Single-residue edits of an antibody Fv against a head decoration protein

The target is a head decoration protein, a type of protein found on the outside of bacteriophage capsids. The site consists of strands and loops near the N-terminus of the chain shown, together with a short helical stretch and loops from later in the sequence.

Target sequence: MAIKKNVVLASTGATAGYHVIGNVSIDVLSGTTVASINSYVSEETHKAGKQALQLSASIAVEGVPEENEGAVSYIHRRLIEAKPADDKPVAGQPTLYNALDRYMLAGGVIVA

Starting Fv: VH: QITLKESGPTLVKPTQTLTLTCTVSGFSLTDNIVHWIRQPPGKALEWLGVIFPNGTTGYNAAFMSRLTITKDNSKNQVVLTMNNMDPVDTATYYCARSEFYTVELDYWGQGTLVTVSS VL: DIQMTQSPSSLSASVGDRVTITCKASQDVYDFLAWYQQKPGKAPKLLIYDADDRHTGVPDRFSGSGYGTDFTFTISSLQPEDIATYFCQQLVVPPQTFGQGTKLEIK

Computed backbone of the complex, before any changes:
Amino acid sequence: MAIKKNVVLASTGATAGYHVIGNVSIDVLSGTTVASINSYVSEETHKAGKQALQLSASIAVEGVPEENEGAVSYIHRRLIEAKPADDKPVAGQPTLYNALDRYMLAGGVIVA
Amino acid sequence: QITLKESGPTLVKPTQTLTLTCTVSGFSLTDNIVHWIRQPPGKALEWLGVIFPNGTTGYNAAFMSRLTITKDNSKNQVVLTMNNMDPVDTATYYCARSEFYTVELDYWGQGTLVTVSS
Amino acid sequence: DIQMTQSPSSLSASVGDRVTITCKASQDVYDFLAWYQQKPGKAPKLLIYDADDRHTGVPDRFSGSGYGTDFTFTISSLQPEDIATYFCQQLVVPPQTFGQGTKLEIK
């Protein structure tokens, strides 16, 4: 399972089209879920074992999976959500190492 | 709605520094990428550089030694500075936008012609 | 740098004709390719992104195809208002280079 979306990576200026979720971390106390993201040029380069353009970047979403929802499915559906028109920073959000824009993958396509 | 507008001098002498300002409206520089592109008269478009929401920049290596892109998010302004101008730098200069880390240029300014001559 | 080569450099066609413009990349650009229309005296306008996706509001007669190094832009039935120069752009790595353009005229 991965997300397809062509995005420009600020770290390199290069375009990545295939984003693989690594770790999913749920913080029940803060009510946040954090995913690590490995971004590849394409599905082809990922399947061929080529290097990612960007490794272990983080995106945090506000919320946690529902009781009967798997964490992997949860984070994929949340990451592709459209950016709300009135998106504002939420106080108390954890500081993340290598944090990416929450909506970088908005409008992406979840693929098996 | 969404607009970009280039402003600055239209005539520059050789060796002088060009400063162009792109003023944007209808979107935030904290969420959007701005590029600079130029088009010499009758020639192809040339990509010059980019500034990302977080302030990171990227430049075309052919211009990197004399090109600087900066921005002020609160003023909705992106600034291109190009040192040591030469007559071959005569071109129409455009700023253009990419939305939410996308890469295609969906809105362009009208452009400003900069002539470099004695 | 990735070089983008368009063919033809200029083209004349009649209203109603099918028009095809090609763009060849010097190395793999996958589907990271856009097509732009530039009318005389105006800034370019985005038509196609991701090789084959129409931008919002672009008429159905405009289409794109290709993957890797060889790309095609097609106008299925040429209209008088389609007089313009058309450019491709690779979007895979900086500098995100443009093709030299194809000038389209109506007979």
């Amino acid at each position: 399972m991965a997300i397809k979306k062509n995005v420009v990576l600020a770290s390199t200026g290069a375009t990545a089209g295939y984003h693989v979720i690594g770790n999913v971390s749920i913080d029940v106390l803060s009510g946040t879920t954090v995913a690590s993201i490995n971004s590849y040029v394409s599905e082809e380069t990922h399947k061929a074992g080529k290097q990612a353009l960007q490794l272990s970047a983080s995106i945090a979403v506000e919320g946690v999976p529902e009781e009967n929802e798997g964490a992997v499915s949860y984070i994929h559906r949340r990451l592709i959500e459209a950016k709300p028109a009135d998106d504002k920073p939420v106080a108390g959000q954890p500081t993340l190492y290598n944090a990416l824009d929450r909506y970088m993958l908005a409008g992406g396509v979840i693929v098996a | 709605q969404i607009t970009l507008k280039e402003s600055g001098p239209t005539l520059v002498k050789p060796t002088q520094t060009l400063t162009l300002t792109c003023t944007v409206s209808g979107f935030s520089l904290t969420d959007n990428i701005v590029h600079w592109i130029r088009q010499p008269p009758g020639k192809a478009l040339e990509w010059l550089g980019v500034i990302f929401p977080n302030g990171t920049t990227g430049y075309n290596a052919a211009f990197m030694s004399r090109l600087t892109i900066t921005k002020d998010n609160s003023k909705n302004q992106v600034v291109l500075t190009m040192n040591n101008m030469d007559p071959v730098d005569t071109a129409t200069y455009y700023c253009a936008r990419s939305e939410f880390y996308t890469v295609e240029l969906d809105y362009w300014g009208q452009g400003t012609l900069v002539t470099v001559s004695s | 740098d990735i070089q983008m080569t368009q063919s033809p450099s200029s083209l004349s066609a009649s209203v109603g004709d099918r028009v095809t413009i090609t763009c060849k990349a010097s190395q793999d650009v996958y589907d990271f390719l856009a097509w732009y229309q530039q009318k005389p005296g105006k800034a370019p306008k985005l038509l196609i992104y991701d090789a084959d996706d129409r931008h919002t509001g672009v008429p159905d007669r405009f289409s794109g195809s290709g993957y890797g190094t060889d790309f095609t832009f097609t106008i299925s039935s040429l209209q008088p208002e389609d007089i313009a120069t058309y450019f491709c752009q690779q979007l895979v790595v900086p500098p995100q280079t443009f093709g030299q353009g194809t000038k389209l005229e109506i007979k």

Binder residues are marked HC (heavy chain) or LC (light chain), and unmarked residues belong to the target. Numbering is sequential along each chain and follows no antibody scheme. All structures and all gains or losses in binding are computed, and none has been checked by experiment.

The mutant HC Y101Q replaces a CDR-H3 tyrosine that lies against Val7, Asp101 and Met104 and shares a backbone hydrogen bond with Val8. The edit is predicted to be harmful, so the starting Fv remains the baseline, the best design so far. The mutant cannot be placed reliably on the target, but glutamine may lack the broad packing surface of the ring.

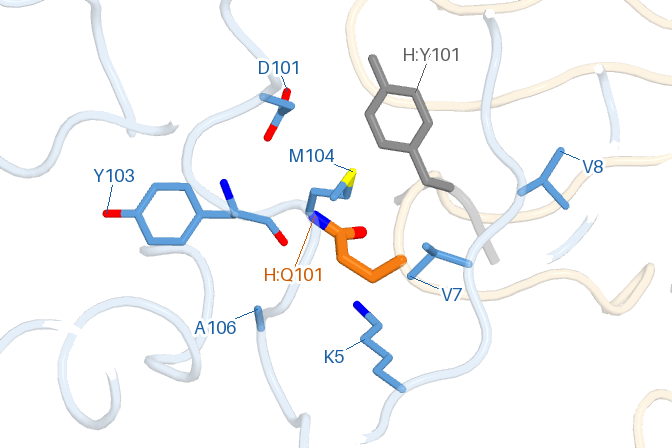
HC Y101Q is overlaid on the baseline pose near Val7, Val8, Asp101 and Met104, with the old side chain gray, the new one orange and target residues blue. Here and below, any dashes link polar atoms that lie close in one sampled model; only those that persist from model to model count as bonds in the text.

HC T56W enlarges a CDR-H2 threonine that only grazes Ala10. The prediction is essentially unchanged, and the edit is not kept. The tryptophan rests on Thr12 and Gly13, and HC Phe52 also reaches Gly13, but LC Gln96 loses its hydrogen bond to the Gly13 backbone. The gains and the loss may cancel.

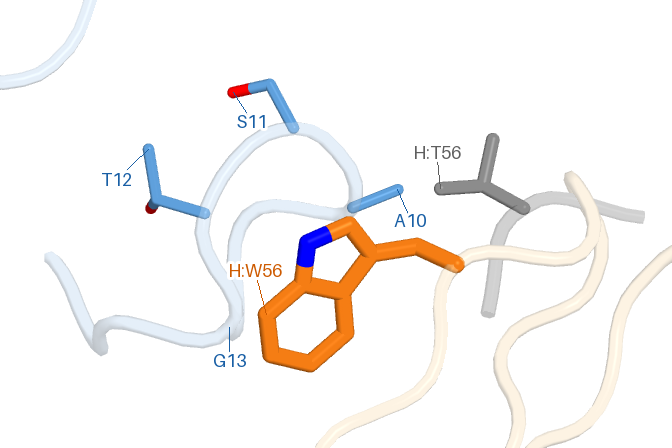
HC T56W is shown with Ala10, Ser11, Thr12 and Gly13.

In CDR-L3, LC V92L changes a valine whose backbone hydrogen-bonds to that of Thr15. It is predicted to be harmless but brings no gain, and the baseline stands. Leucine makes the same bond, which probably depends little on which of these side chains is present.

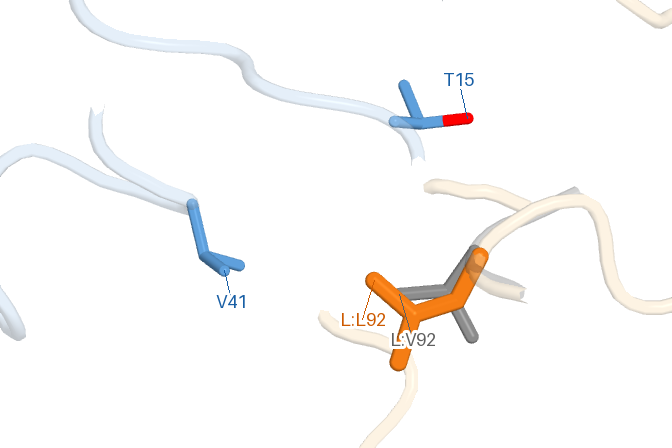
LC V92L is shown beside Thr15 and Val41.

HC F100R puts a positive charge in place of a CDR-H3 phenylalanine that leans on Lys83. The mutant comes out about level in the prediction and is set aside. Arginine finds no lasting contact with the target, suggesting that the ring's contact with Lys83 contributes little in this baseline.

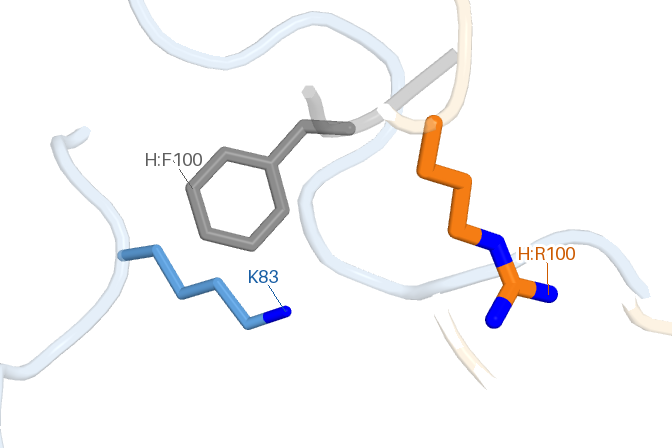
HC F100R is shown with Lys83.

HC N54V replaces a CDR-H2 asparagine in marginal contact with Ala10. The predicted effect is negative, and asparagine stays. No dependable bound structure emerges, and so light an original contact does not explain the result.

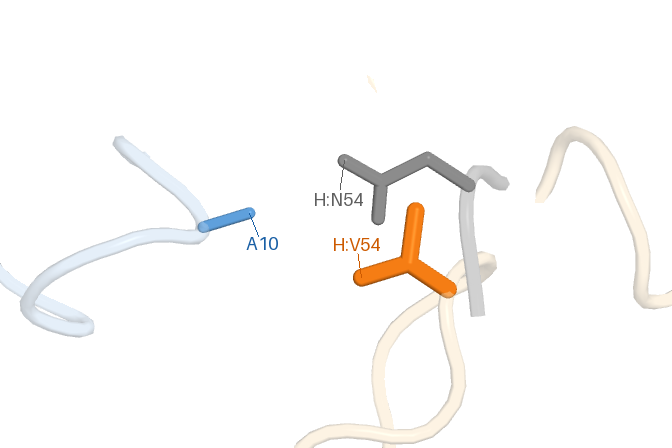
HC N54V is shown next to Ala10.

LC D31E adds a methylene group to a CDR-L1 aspartate that hydrogen-bonds to Asn6. This mutant comes out far ahead in the prediction and becomes the baseline. Glutamate keeps the bond to Asn6. Elsewhere, HC Phe52 gains contact with Leu9, LC Phe32 loses contact with Gly17, and HC Asp31 now lies near the like-charged Asp101. The longer side chain may reach Asn6 with better geometry and let the Fv settle differently, although these modest shifts do not fully explain the size of the effect.

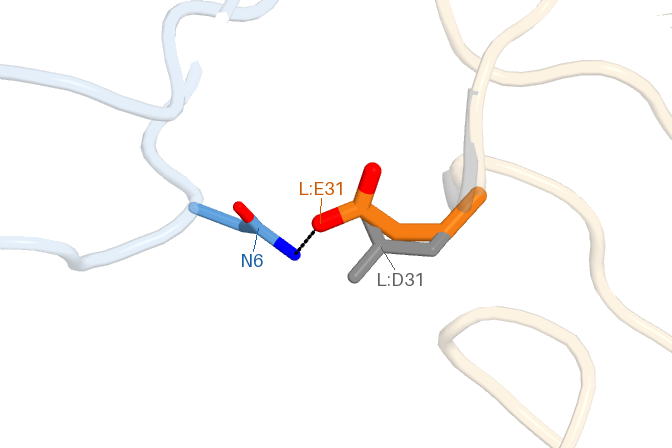
LC D31E is shown with Asn6.

LC P94A removes a CDR-L3 proline that sits against Gly13. The predicted effect is strongly negative, and the edit is dropped. The mutant has no reliably modelled position on the target. Because proline restricts the backbone, alanine may loosen the loop as well as give up the close fit against glycine.

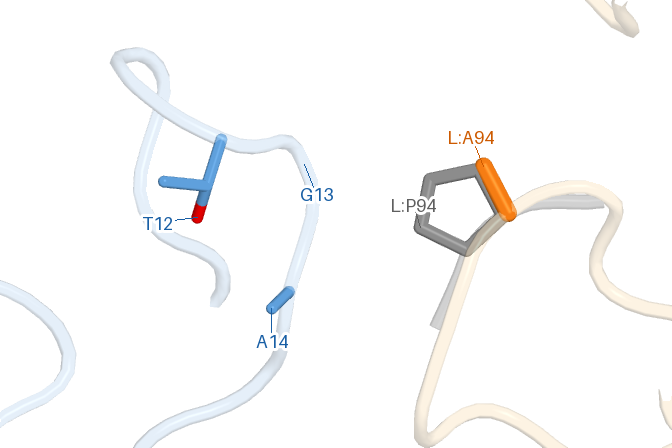
LC P94A is overlaid on the baseline pose beside Thr12, Gly13 and Ala14.

HC Y101W enlarges the CDR-H3 tyrosine, which in this baseline touches Asp101 and Met104 and pairs with the Val8 backbone. The mutant comes out behind in the prediction and is not kept. Tryptophan preserves those contacts and adds Val7, but HC Phe52 loses Leu9. The larger ring may fit only at the expense of neighbouring packing.

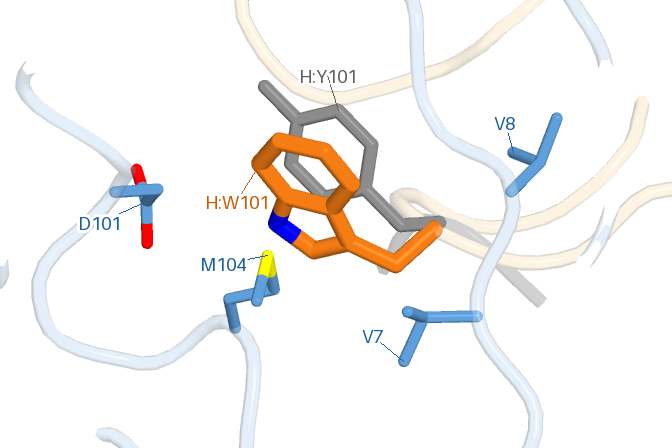
HC Y101W is shown among Val7, Val8, Asp101 and Met104.

In CDR-H2, HC F52R replaces the phenylalanine that covers Val8, Leu9 and Ala10. It is predicted to be very harmful, leaving the baseline as it is. The modelled complex is too uncertain to assign new contacts. A flexible, charged side chain is probably a poor match for this run of nonpolar residues.

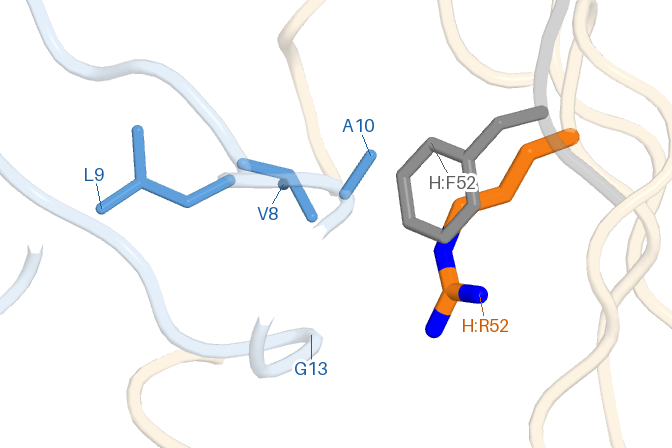
HC F52R is shown with Val8, Leu9, Ala10 and Gly13.

HC Y101M substitutes a flexible nonpolar chain for the tyrosine that meets Val8, Asp101 and Met104. The mutant falls far behind in the prediction and is discarded. Methionine lies against Lys5 instead, without the backbone bond to Val8. HC Phe52 also loses Leu9, and LC Glu31 loses its bond to Asn6. Hydrophobic character alone seems insufficient to hold CDR-H3 against the target strand.

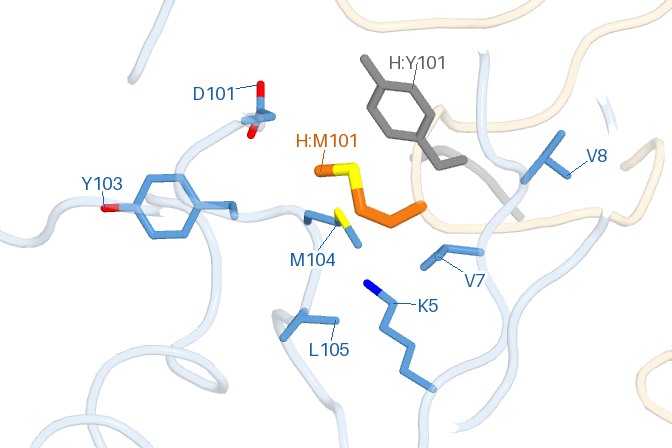
HC Y101M is shown with Lys5, Val7, Val8, Asp101 and Met104.

HC G58H adds a side chain at a CDR-H2 glycine that has no consistent contact with the target. The edit is predicted to be helpful and joins LC D31E in the baseline. Histidine hydrogen-bonds to the backbone of Ala10 and Gly13 and lies against Thr12 and Gly13, while HC Phe52 gains contact with Gly13 and HC Val103 with Asn6. The small residues of this target turn leave its backbone accessible, which likely suits a ring able both to pack and to hydrogen-bond.

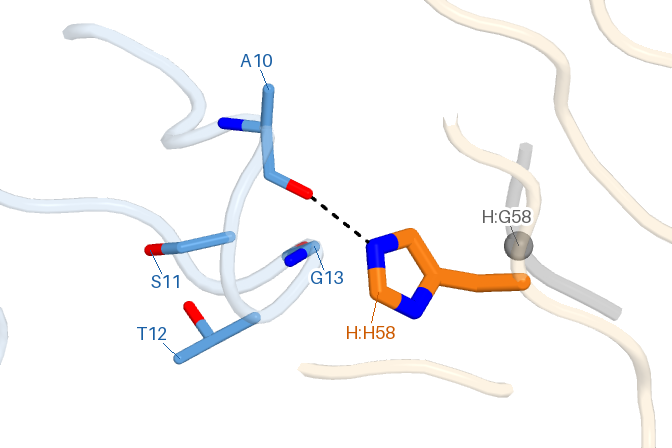
HC G58H is shown beside Ala10, Ser11, Thr12 and Gly13.

HC D31Q neutralizes a CDR-H1 aspartate that forms a salt bridge with Lys83. The predicted effect is positive, and the edit is carried forward. Glutamine hydrogen-bonds to Lys83 and to both the side chain and the backbone of Asp87, although HC Val103 loses contact with Asn6 and Val7. An amide can donate as well as accept hydrogen bonds, so it probably suits this mixed-charge patch better than a carboxylate. It may also relieve repulsion from Asp87 and Asp101.

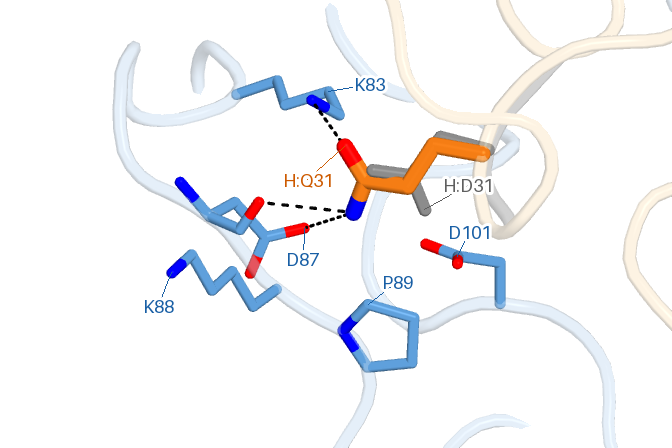
HC D31Q is shown with Lys83, Asp87, Lys88 and Asp101.

HC Y101I puts a branched aliphatic residue in place of the tyrosine, which still pairs with Val8 and touches Asp101 and Met104. The edit is predicted to be severely harmful and is rejected. Isoleucine only brushes Lys5, Asn6, Val7 and Met104, and the Val8 bond is gone. HC Phe100 loses Lys83 and Tyr103, and LC Phe32 loses Val41, though LC Gln96 gains a bond to the Gly13 backbone. As with methionine, a nonpolar side chain without the flat ring appears unable to seat the loop.

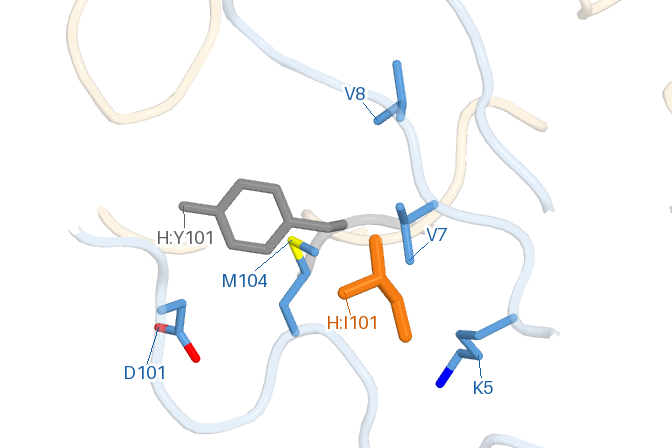
HC Y101I is shown among Lys5, Val7, Val8, Asp101 and Met104.

In CDR-L1, LC Y30W enlarges a tyrosine lying across Val41, Ser42 and Thr45. The predicted effect is neutral, so tyrosine is retained. Tryptophan covers the same residues and adds a hydrogen bond to Ser42. Either ring seems to serve, and the extra bond may merely replace one to water.

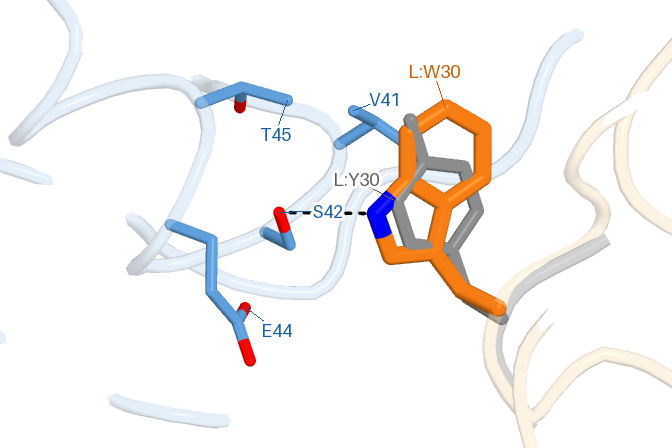
LC Y30W is shown with Val41, Ser42, Glu44 and Thr45.

HC F100Q replaces the CDR-H3 phenylalanine, which now touches Asp101, Tyr103 and Met104 as well as Lys83. The mutant comes out behind in the prediction, and the baseline holds. Glutamine only skims Lys83 and Asp101. The hydrogen bonds from HC Gln31 to Lys83 and from LC Glu31 to Asn6 disappear, as does the contact of HC Val103 with Thr15. In exchange, HC Tyr101 reaches Val7 and hydrogen-bonds to Asp101, and LC Gln96 bonds to the Gly13 backbone. The ring's broader contacts in this baseline may explain why its loss matters here when HC F100R was neutral, although the replacements also differ.

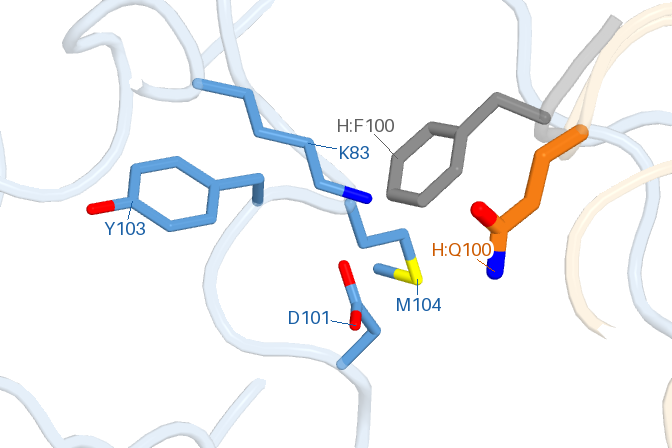
HC F100Q is shown with Lys83, Asp101, Tyr103 and Met104.

The best design overall is LC D31E + HC G58H + HC D31Q. It comes out far ahead of the starting Fv in the prediction, and its interface is modelled with confidence.

Final Fv: VH: QITLKESGPTLVKPTQTLTLTCTVSGFSLTQNIVHWIRQPPGKALEWLGVIFPNGTTHYNAAFMSRLTITKDNSKNQVVLTMNNMDPVDTATYYCARSEFYTVELDYWGQGTLVTVSS VL: DIQMTQSPSSLSASVGDRVTITCKASQDVYEFLAWYQQKPGKAPKLLIYDADDRHTGVPDRFSGSGYGTDFTFTISSLQPEDIATYFCQQLVVPPQTFGQGTKLEIK

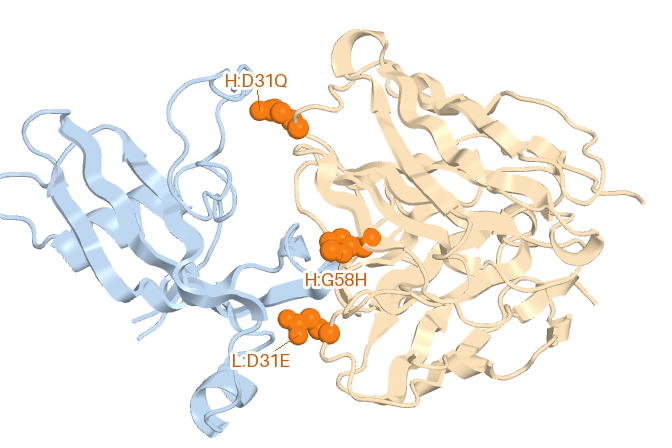
The whole final complex is shown with the target pale blue, the binder pale orange and the side chains that differ from the start as orange spheres.

The predictions favor a binder that grips the target from Asn6 to Thr15 through close packing and hydrogen bonds, many of them to backbone. Tyrosine is preferred at HC 101, where it pairs with Val8 and rests on Asp101 and Met104. The nonpolar Val8 to Ala10 stretch suits phenylalanine at HC 52, and the turn around Gly13 suits histidine at HC 58 and proline at LC 94. Asn6 is better served by glutamate than by aspartate at LC 31. LC Phe32, LC Asp50 and the LC Leu91 backbone also engage this segment, but those positions are untested.

Around this core, the predictions favor a neutral amide at HC 31 for Lys83 and Asp87, and phenylalanine at HC 100 once it reaches Tyr103 and Met104. There is latitude for tyrosine or tryptophan at LC 30, valine or leucine at LC 92, and threonine or tryptophan at HC 56, where added contacts bring no predicted gain. The predictions argue against glutamine, tryptophan and especially the aliphatic methionine and isoleucine at HC 101, and against arginine at HC 52, valine at HC 54 and alanine at LC 94.